# Fitting a minibinder to dephospho-CoA kinase

This site on dephospho-CoA kinase poses a mixed chemical problem. Its helices, strands and loops present aromatic and aliphatic side chains alongside acidic and basic ones. A binder can gain by shielding nonpolar surface from water, but any charge it buries along the way needs a suitable partner.

Target sequence: MARADGQRADRGEQAPPFVGLTGGLGAGKTTALALLRELGAATLSSDEVVHELLEQPEVVAEIAERFGERVLADGRVDRGRLAETVFADPEARRALEQILWPRVGAEVAAWRARAAAQQPPPRALVVEVPLLFEAGMEGAFDATIAVVADDSVRSERLVGRDQRALAERDRRQLPQHEKAARATFTVRNDGTIEQLRAQLSAVLATIAPCKARR

Starting sequence of the 65-residue helical minibinder: PISRFDAMMIAIVKLGELPPDATDEQQEERLKEIYVELYGDDTLEGKEEFVRLFRLEWNHLLGSV

Computed backbone of the complex, before any changes:
């Protein structure tokens, strides 16, 4: 006669799955995140957090104060000029980090708090981590999703960009087939948005907890 | 044990407390201290790997600026 009856009652509700999402250059991670939001997930993109912070007036003002108006264009941060400044000067890089790091941390915490308070609860919490496997973060998540696309499709999406620089950055990342092999789920973004949506919908249905209720 | 994602978020906040003129060495030493605080592991390998992973992820995010 075994029973932890209190545990069974306490397990009636569970937190949404915590899911990591990654993919190579040109695979369509932004599209995948948008579709996941439409499907009821709460999503966070690390890149978008940084980009949005750079648009905030308080952050623009701190950047202008620290780096001078030379990094601004039309009252907004000029990302090219900022990038040149921080990569040429280690002190400048550190100064930018001190402006951004506390705010990145605060935004992630705020996002988690909003997701925890959401009614109805999100189907999943999905965090995009560009270097998820390279940084050994897969153990932090209940499941991981790799977004992949054929090399020809990815190349077409990257037309007009510096192919040499992109190839060098892509070399620092695991090949797509390795990401797919390690991820819990792989979704392919080679066709229509509706085809990608169907794959993501199936992923969310699979990671949904407890189906014993129905 | 604390997840690596959560450890990275804590590290970002704590590094933001350093002076703006902190050197790369001072940042790395702080990251090693944070690692020990979070994981209780004082091995050189663990500390250096945490620094490497933090730099890898953050440098990628900076490259998207």
């Amino acid at each position: 006669m075994a029973r932890a009856d209190g545990q069974r009652a306490d397990r009636g509700e569970q937190a949404p799955p915590f899911v990591g999402l990654t993919g190579g250059l040109g695979a369509g991670k932004t599209t995948a995140l948008a579709l996941l939001r439409e499907l009821g997930a709460a999503t966070l993109s690390s890149d978008e957090v940084v980009h949005e912070l750079l648009e905030q007036p308080e952050v623009v003002a701190e950047i202008a104060e620290r780096f001078g108006e030379r990094v601004l264009a039309d009252g907004r941060v000029d990302r090219g000029r900022l990038a040149e400044t921080v990569f040429a000067d280690p002190e400048a890089r550190r100064a930018l980090e001190q402006i951004l790091w506390p705010r990145v941390g605060a935004e992630v915490a705020a996002w988690r708090a909003r997701a925890a308070a959401q009614q109805p609860p999100p189907r999943a919490l999905v965090v995009e981590v560009p270097l998820l496997f390279e940084a050994g973060m897969e153990g932090a998540f209940d499941a991981t999703i790799a977004v992949v696309a054929d090399d020809s499709v990815r190349s077409e999406r990257l037309v007009g960009r510096d192919q040499r620089a992109l190839a060098e950055r892509d070399r620092r990342q695991l090949p797509q087939h390795e990401k797919a092999a390690r991820a819990t789920f792989t979704v392919r973004n080679d066709g229509t948005i509706e085809q990608l949506r169907a794959q993501l919908s199936a992923v969310l249905a699979t990671i949904a907890p407890c189906k014993a209720r129905r | 044990p604390i997840s690596r994602f959560d450890a990275m978020m804590i590290a970002i906040v704590k590094l933001g407390e350093l002076p703006p003129d902190a050197t790369d060495e001072q940042q790395e030493e702080r990251l090693k201290e944070i690692y020990v605080e979070l994981y209780g592991d004082d091995t050189l390998e663990g500390k250096e790997e945490f620094v490497r992973l933090f730099r890898l992820e953050w440098n990628h995010l900076l490259g998207s600026v």

All structures and binding effects here are model predictions, and experiments might show something different. Each round applies one or more mutations to the current lead, meaning the best design so far. Mutations always refer to the binder.

## Round 1: E57Y

According to the structural model, E57Y increases binding to the target. Glu57, in the binder's third helix, only grazes a nonpolar target patch formed by Val129, Pro130, Leu131, Ala135 and Met137. The tyrosine settles against Met137. Elsewhere, binder Ser64 gains a hydrogen bond to target Asp47, while binder Gln27 loses contact with target Arg94.

Taking water away from a carboxylate is costly when there is no positive partner, so an aromatic ring probably suits this patch better. The variant becomes the current lead.

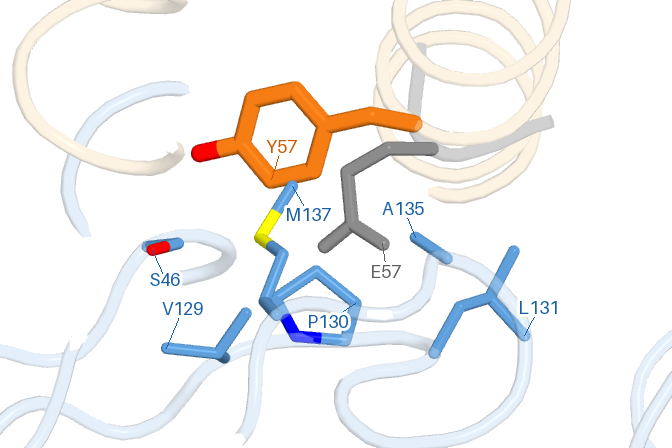
E57Y, with the old side chain in gray, the new one in orange and target residues, including Pro130, Leu131 and Met137, in blue. Each close-up shows one of several predicted models, with close polar atoms joined by dashes; only those that persist from model to model count as bonds in the text.

## Round 2: S64Y

S64Y seems to leave predicted affinity intact. Ser64, at the end of the binder's third helix, hydrogen-bonds to target Asp47 and has a backbone hydrogen bond with target His51. Tyrosine finds no lasting partner, the binder shifts, and its Val65 stops resting against target Arg79.

The serine's bonds appear dispensable, perhaps because water can satisfy the same groups. The lead is unchanged.

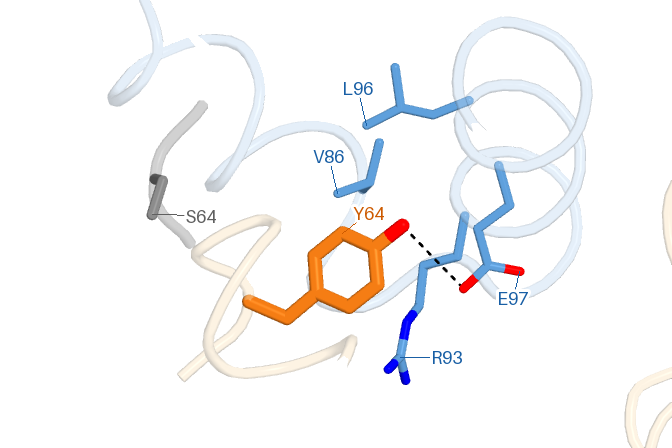
S64Y, with the old binder laid onto the new pose, near target Val86, Arg93, Leu96 and Glu97.

## Round 3: F5L

With F5L, predicted binding weakens. Phe5, in the binder's first helix, nestles among target Phe18, Val127 and Phe141. The leucine variant cannot be placed reliably on the target, so its contacts are unknown.

Leucine is also hydrophobic, but it is smaller and lacks a flat ring. This aromatic pocket probably needs the size and shape of phenylalanine, which the lead keeps.

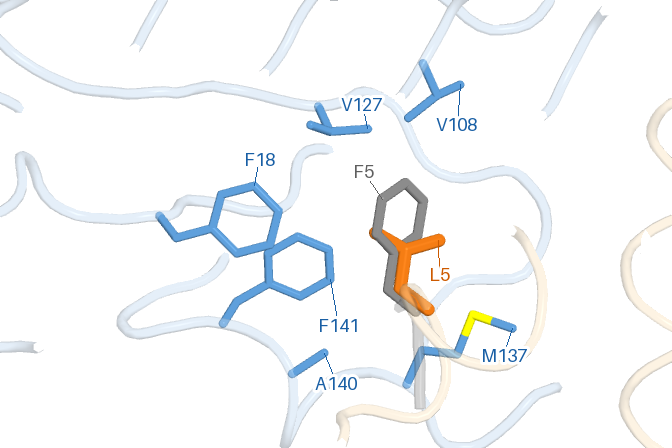
F5L among target Phe18, Val108, Val127 and Phe141.

## Round 4: L62I

The computed effect of L62I is neutral for binding. Leu62, in the binder's third helix, lies against target Arg93, Leu96 and Glu97, whereas isoleucine meets Glu97 and Leu100. Binder Val65 also loses its backbone hydrogen bond with target Arg79.

The two isomers seem to offer comparable packing along this target helix. Leu62 stays.

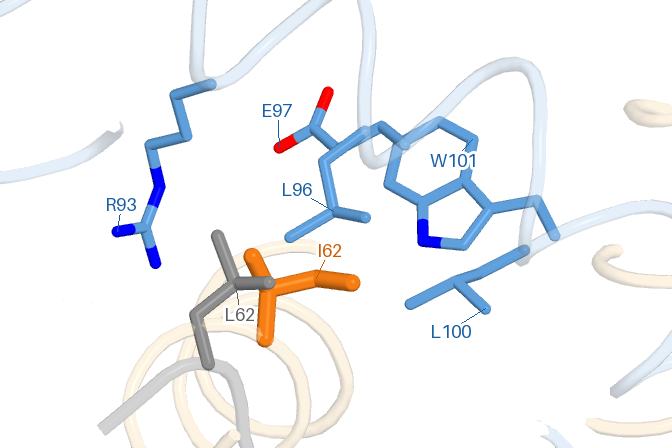
L62I beside target Arg93, Leu96, Glu97 and Leu100.

## Round 5: S3A/L56V/L62A

Modelled binding by the S3A/L56V/L62A variant resembles that of the current lead. Binder Ala3, in the opening loop, and Val56, in the third helix, make firmer contact with target Ala140 and Leu131, respectively. The short Ala62 gives up the leucine's packing and only brushes target Glu97 and Trp101.

The binder shifts, gaining a hydrogen bond from its Arg4 to the backbone of target Ala135, while its Leu15, Gln27 and Phe54 leave target Trp101. Gains and losses may cancel, and none of these mutations is kept.

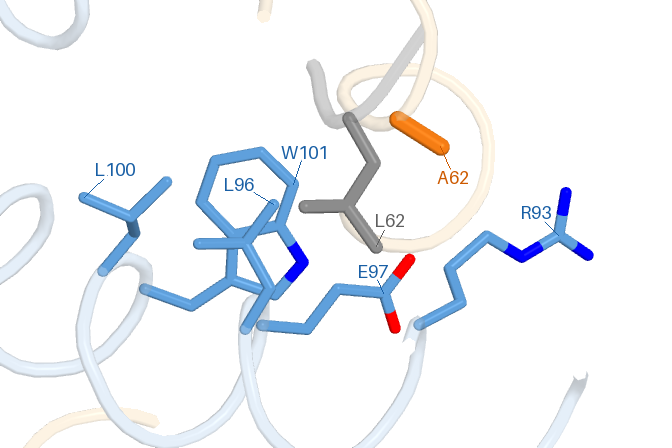
L62A beside target Arg93, Leu96, Glu97 and Trp101.

## Round 6: F5D/L15F/Y57I

According to the structural model, F5D/L15F/Y57I greatly decreases binding. In the lead, binder Phe5 occupies the aromatic pocket, Leu15 in the first helix touches target Trp101, and Tyr57 meets target Met137. No dependable bound arrangement emerges for the variant.

Aspartate is a natural suspect, since it would bring charge into a nonpolar pocket where even leucine fares poorly. The other mutations may share the blame, however, and the set is dropped.

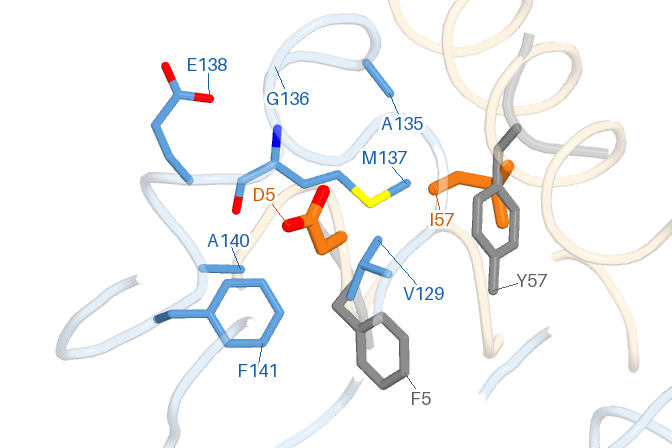
F5D and Y57I, with the variant laid onto the earlier design's pose, near target Val129, Met137, Ala140 and Phe141.

## Round 7: Q27R/N59D/V65I

Q27R/N59D/V65I seems to enhance predicted affinity. In the binder's second helix, Gln27 touches target Trp101, while its arginine replacement lies against the similarly charged target Arg94. In the third helix, Asn59 hydrogen-bonds to target Arg93, while aspartate sits near another acid, target Glu97. At the binder's tail, Ile65 retains target Leu82 but lacks the valine's contacts with Leu54 and Arg79.

Target Trp101 also exchanges binder Leu15 and Phe54 for Leu61 and Leu62, and binder Phe5 reaches target Val129. With like charges brought together, the contacts do not readily explain the gain, and no single mutation can be credited. All three pass into the current lead.

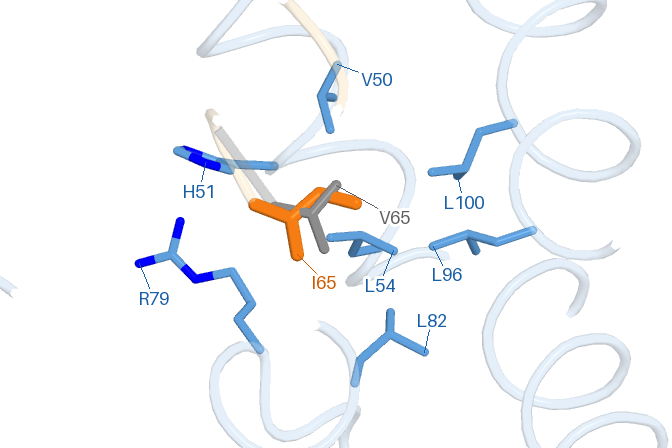
V65I near target Leu54, Arg79 and Leu82.

## Round 8: R27V

With R27V, modelled binding improves. Binder Arg27 crowds the positive target Arg94, whereas valine rests on target Trp101. Binder Leu15 returns to that ring, binder Ile12 meets target Val104, and binder Trp58 hydrogen-bonds to target Glu97. Binder Asp59 no longer sits close to that glutamate, although binder Tyr57 loses a hydrogen bond to target Ser46.

Less repulsion and a nonpolar partner for the tryptophan plausibly explain the gain. A successful group of mutations can evidently contain a member worth replacing. Val27 is carried forward.

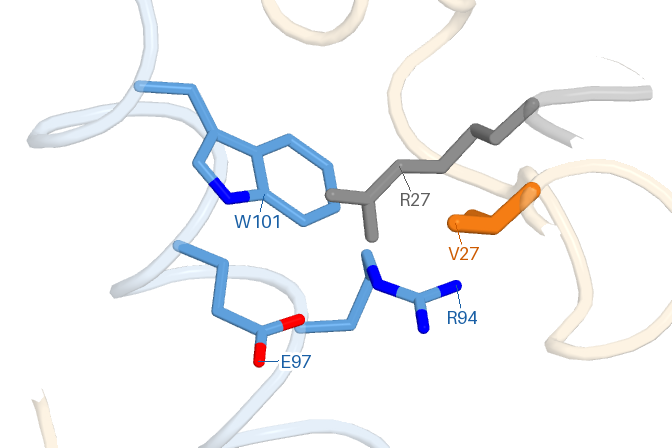
R27V beside target Arg94, Glu97 and Trp101.

## Round 9: I12F

The computed effect of I12F is favorable for binding. At this position in the binder's first helix, both side chains touch target Trp101 and Val104. Binder Phe54 regains target Trp101, binder Tyr57 recovers its bond to target Ser46, and binder Trp58 trades target Val104 for Leu100.

The larger, flatter phenylalanine probably fills the space beside the tryptophan more completely, though the surrounding adjustments may contribute. Phe12 joins the current lead.

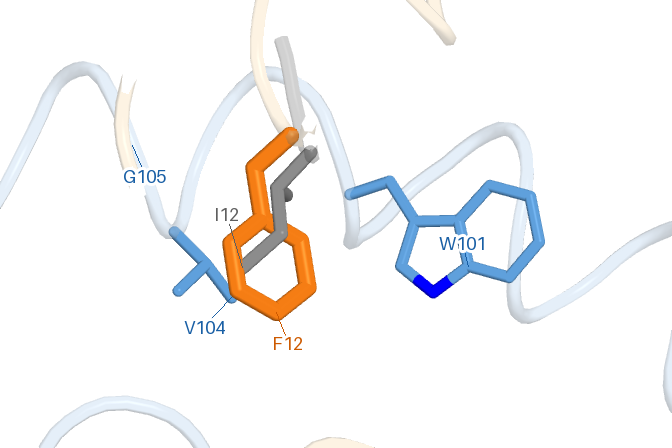
I12F beside target Trp101, Val104 and Gly105.

## Round 10: F12H

Predicted binding by the F12H variant trails that of the current lead. Histidine still reaches target Trp101 and Val104. Elsewhere, binder Phe5 loses target Met137 and binder Leu56 gains target Ala135.

Having the same neighbors does not guarantee the same benefit. Histidine's smaller ring carries polar nitrogens, which are probably costly to bury here. Phe12 stays.

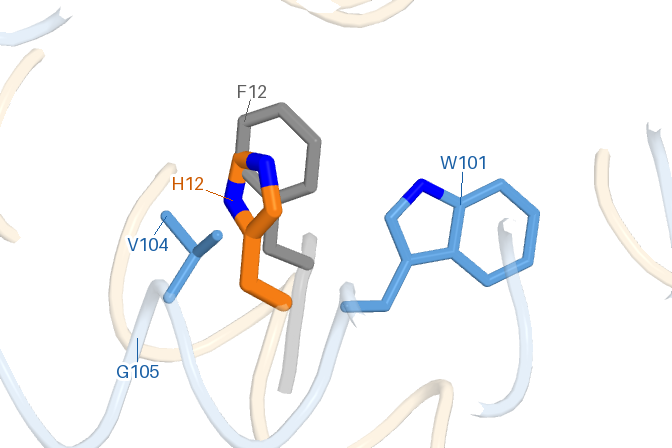
F12H beside target Trp101, Val104 and Gly105.

## Round 11: H60Y

According to the structural model, H60Y leaves binding essentially unaffected. His60, in the binder's third helix, covers target Pro130 and Leu131. Tyrosine preserves those contacts and extends to target Arg169, Arg172 and Gln173, hydrogen-bonding to the glutamine.

These added partners are flexible and polar, so the cost of restraining and dehydrating them may offset the extra contact. The lead retains His60.

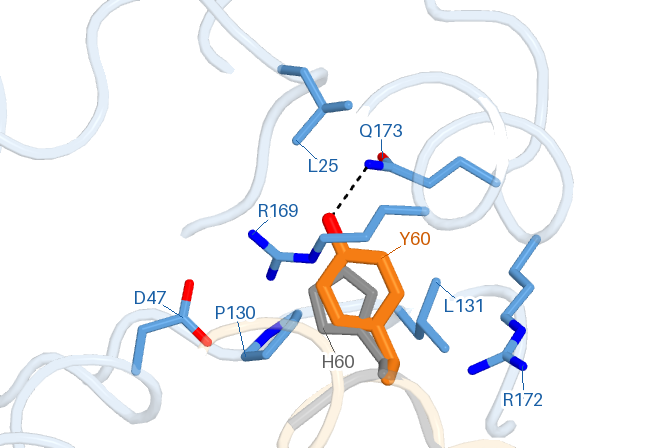
H60Y among target Pro130, Leu131, Arg169, Arg172 and Gln173.

## Round 12: V13L/L44P/S64N

V13L/L44P/S64N seems to preserve modelled affinity. In the binder's first helix, Leu13 adds target Ala106 to the valine's contact with Gly105. Binder position 44, in the third helix, has no persistent target partner as either leucine or proline. Binder Asn64 keeps the backbone bond with target His51 and adds hydrogen bonds to target Asp47 and Arg169.

Proline can disturb a helix and might mask a gain, but these effects are not separated here. The lead is unchanged.

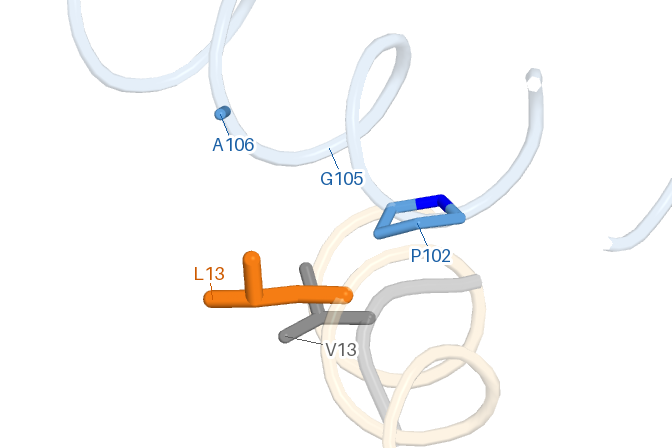
V13L near target Pro102, Gly105 and Ala106.

## Round 13: S3A/G63L/S64N

With S3A/G63L/S64N, predicted binding holds steady. Binder position 3 touches target Ala140 as either residue. Near the end of the binder's third helix, Gly63 has no stable target contact, while leucine reaches target Phe87, Arg169 and Arg172. Binder Asn64 again bonds to target Asp47 and Arg169.

Even without the proline, a set that adds contacts at this end brings no clear advantage, suggesting that they contribute little. It is not carried forward.

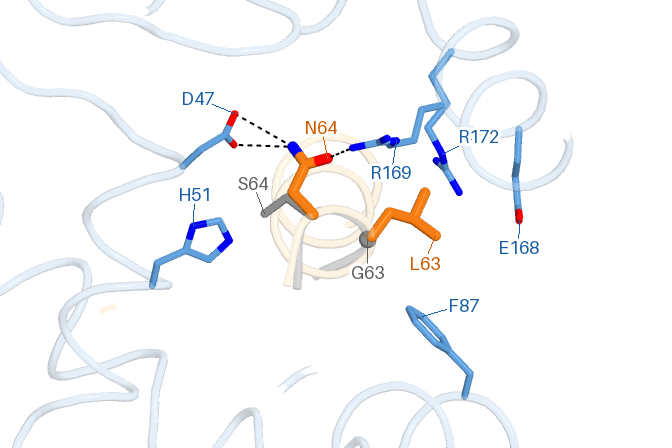
S64N and G63L near target Asp47, His51, Phe87, Arg169 and Arg172.

## Round 14: W58I

The computed effect of W58I is strongly unfavorable for binding. Trp58, in the binder's third helix, lies against target Glu97, Leu100 and Trp101 and hydrogen-bonds to the glutamate. Isoleucine still touches Glu97 and Trp101 but loses both the bond and Leu100.

Tryptophan combines a broad nonpolar face with an NH donor, and the large penalty probably reflects giving up that combination. Trp58 stays.

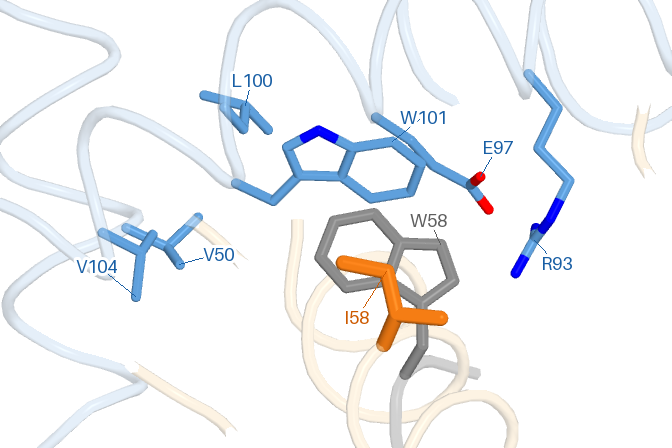
W58I among target Glu97, Leu100, Trp101 and Val104.

## Round 15: L56F

Modelled binding by the L56F variant is similar to that of the current lead. Binder Leu56 contacts target Leu131, and phenylalanine extends this to Glu134. Binder Leu18 also gains a backbone hydrogen bond with target Gln98.

Unlike at position 12, the added ring reaches toward an acidic residue, which may offer little hydrophobic reward. Leu56 is retained.

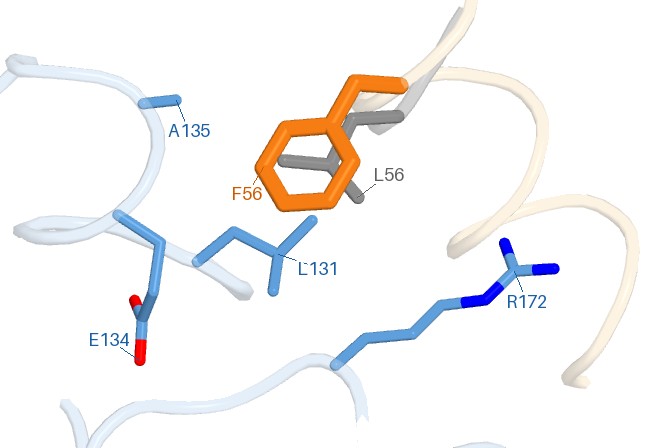
L56F near target Leu131, Glu134 and Ala135.

## Round 16: V13I

According to the structural model, V13I makes little difference to binding. Both side chains sit over target Gly105, and binder Pro20 picks up contact with target Gln98.

The extra carbon finds no new partner, so valine appears sufficient here and remains in the lead.

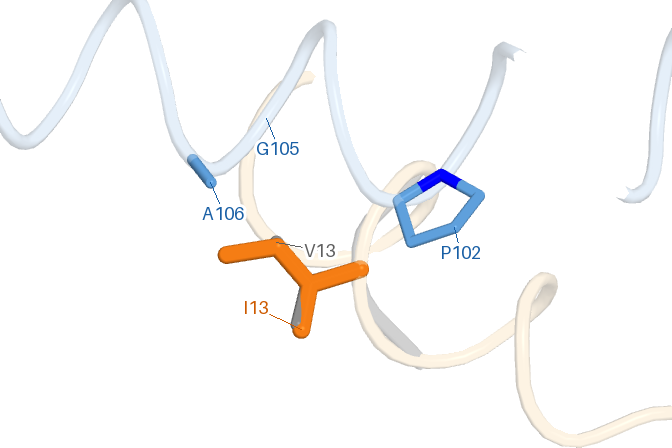
V13I near target Pro102, Gly105 and Ala106.

## Round 17: F12S

F12S seems to diminish predicted affinity. Serine keeps contact with target Trp101 but falls short of Val104. Binder Trp58 now touches that valine and loses its packing and hydrogen bond with target Glu97.

New contacts from binder Met9 and Val13 apparently do not compensate. As with histidine, a smaller, more polar residue seems a poor match for this surface. The lead keeps Phe12.

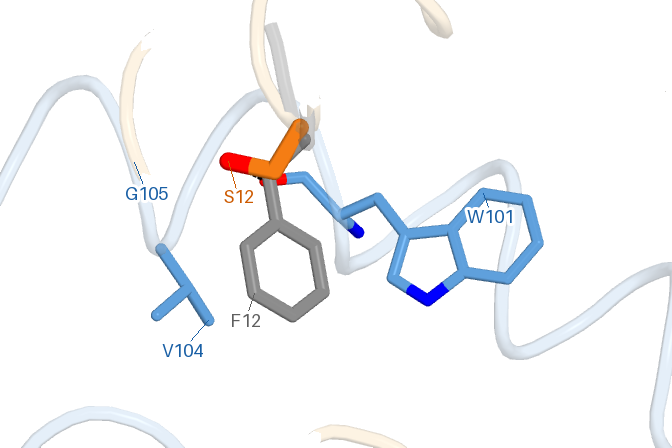
F12S beside target Trp101, Val104 and Gly105.

## Round 18: I65V

With I65V, computed binding stays about level. The binder's last residue returns to its starting identity, exchanging contact with target Ala83 for Leu54 and Arg79.

The tail appears to have comparable resting places. Isoleucine offers no clear advantage in this background, but the reversal does not improve on it, so Ile65 stays.

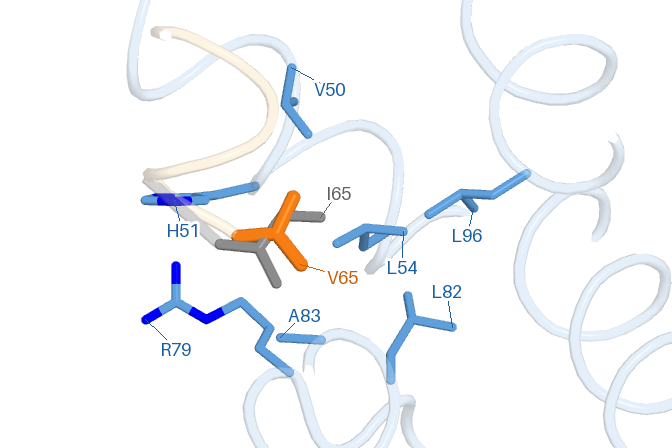
I65V near target Leu54, Arg79, Leu82 and Ala83.

## The resulting design and what the target favors

The best design is the lead from round 9, predicted to bind far better than the start and with a confidently modelled interface. It carries I12F/Q27V/E57Y/N59D/V65I.

Final sequence: PISRFDAMMIAFVKLGELPPDATDEQVEERLKEIYVELYGDDTLEGKEEFVRLFRLYWDHLLGSI

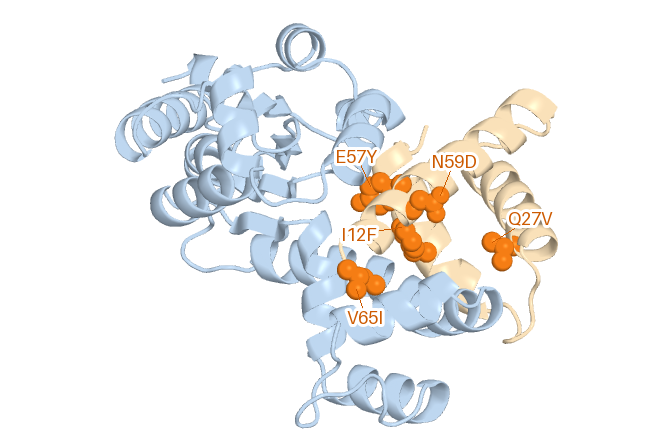
The whole final complex, with the target in pale blue, the binder in pale orange and side chains that differ from the start as orange spheres.

The predictions favor an interface built on the binder's aromatic side chains. Phe5 fills the pocket lined by target Phe18, Val127 and Phe141. Phe12 covers target Trp101 and Val104 and outperforms isoleucine, histidine and serine. Tyr57 meets target Pro130 and Met137 while bonding to Ser46, and Trp58 couples broad packing with a hydrogen bond to target Glu97.

Around these, the models prefer nonpolar valine to arginine at binder position 27. The final model also pairs binder Asp6 and Asp59 with target Arg112 and Arg93, respectively, although neither salt bridge is tested alone. Binder positions 3, 13, 56, 60 and 62 through 65 tolerate the substitutions tried, with no clear reward for extra contacts.

The predictions argue against shrinking the aromatics at binder positions 5, 12 and 58, making position 12 polar, facing the target's nonpolar patches with a carboxylate, or placing a positive charge beside target Arg94.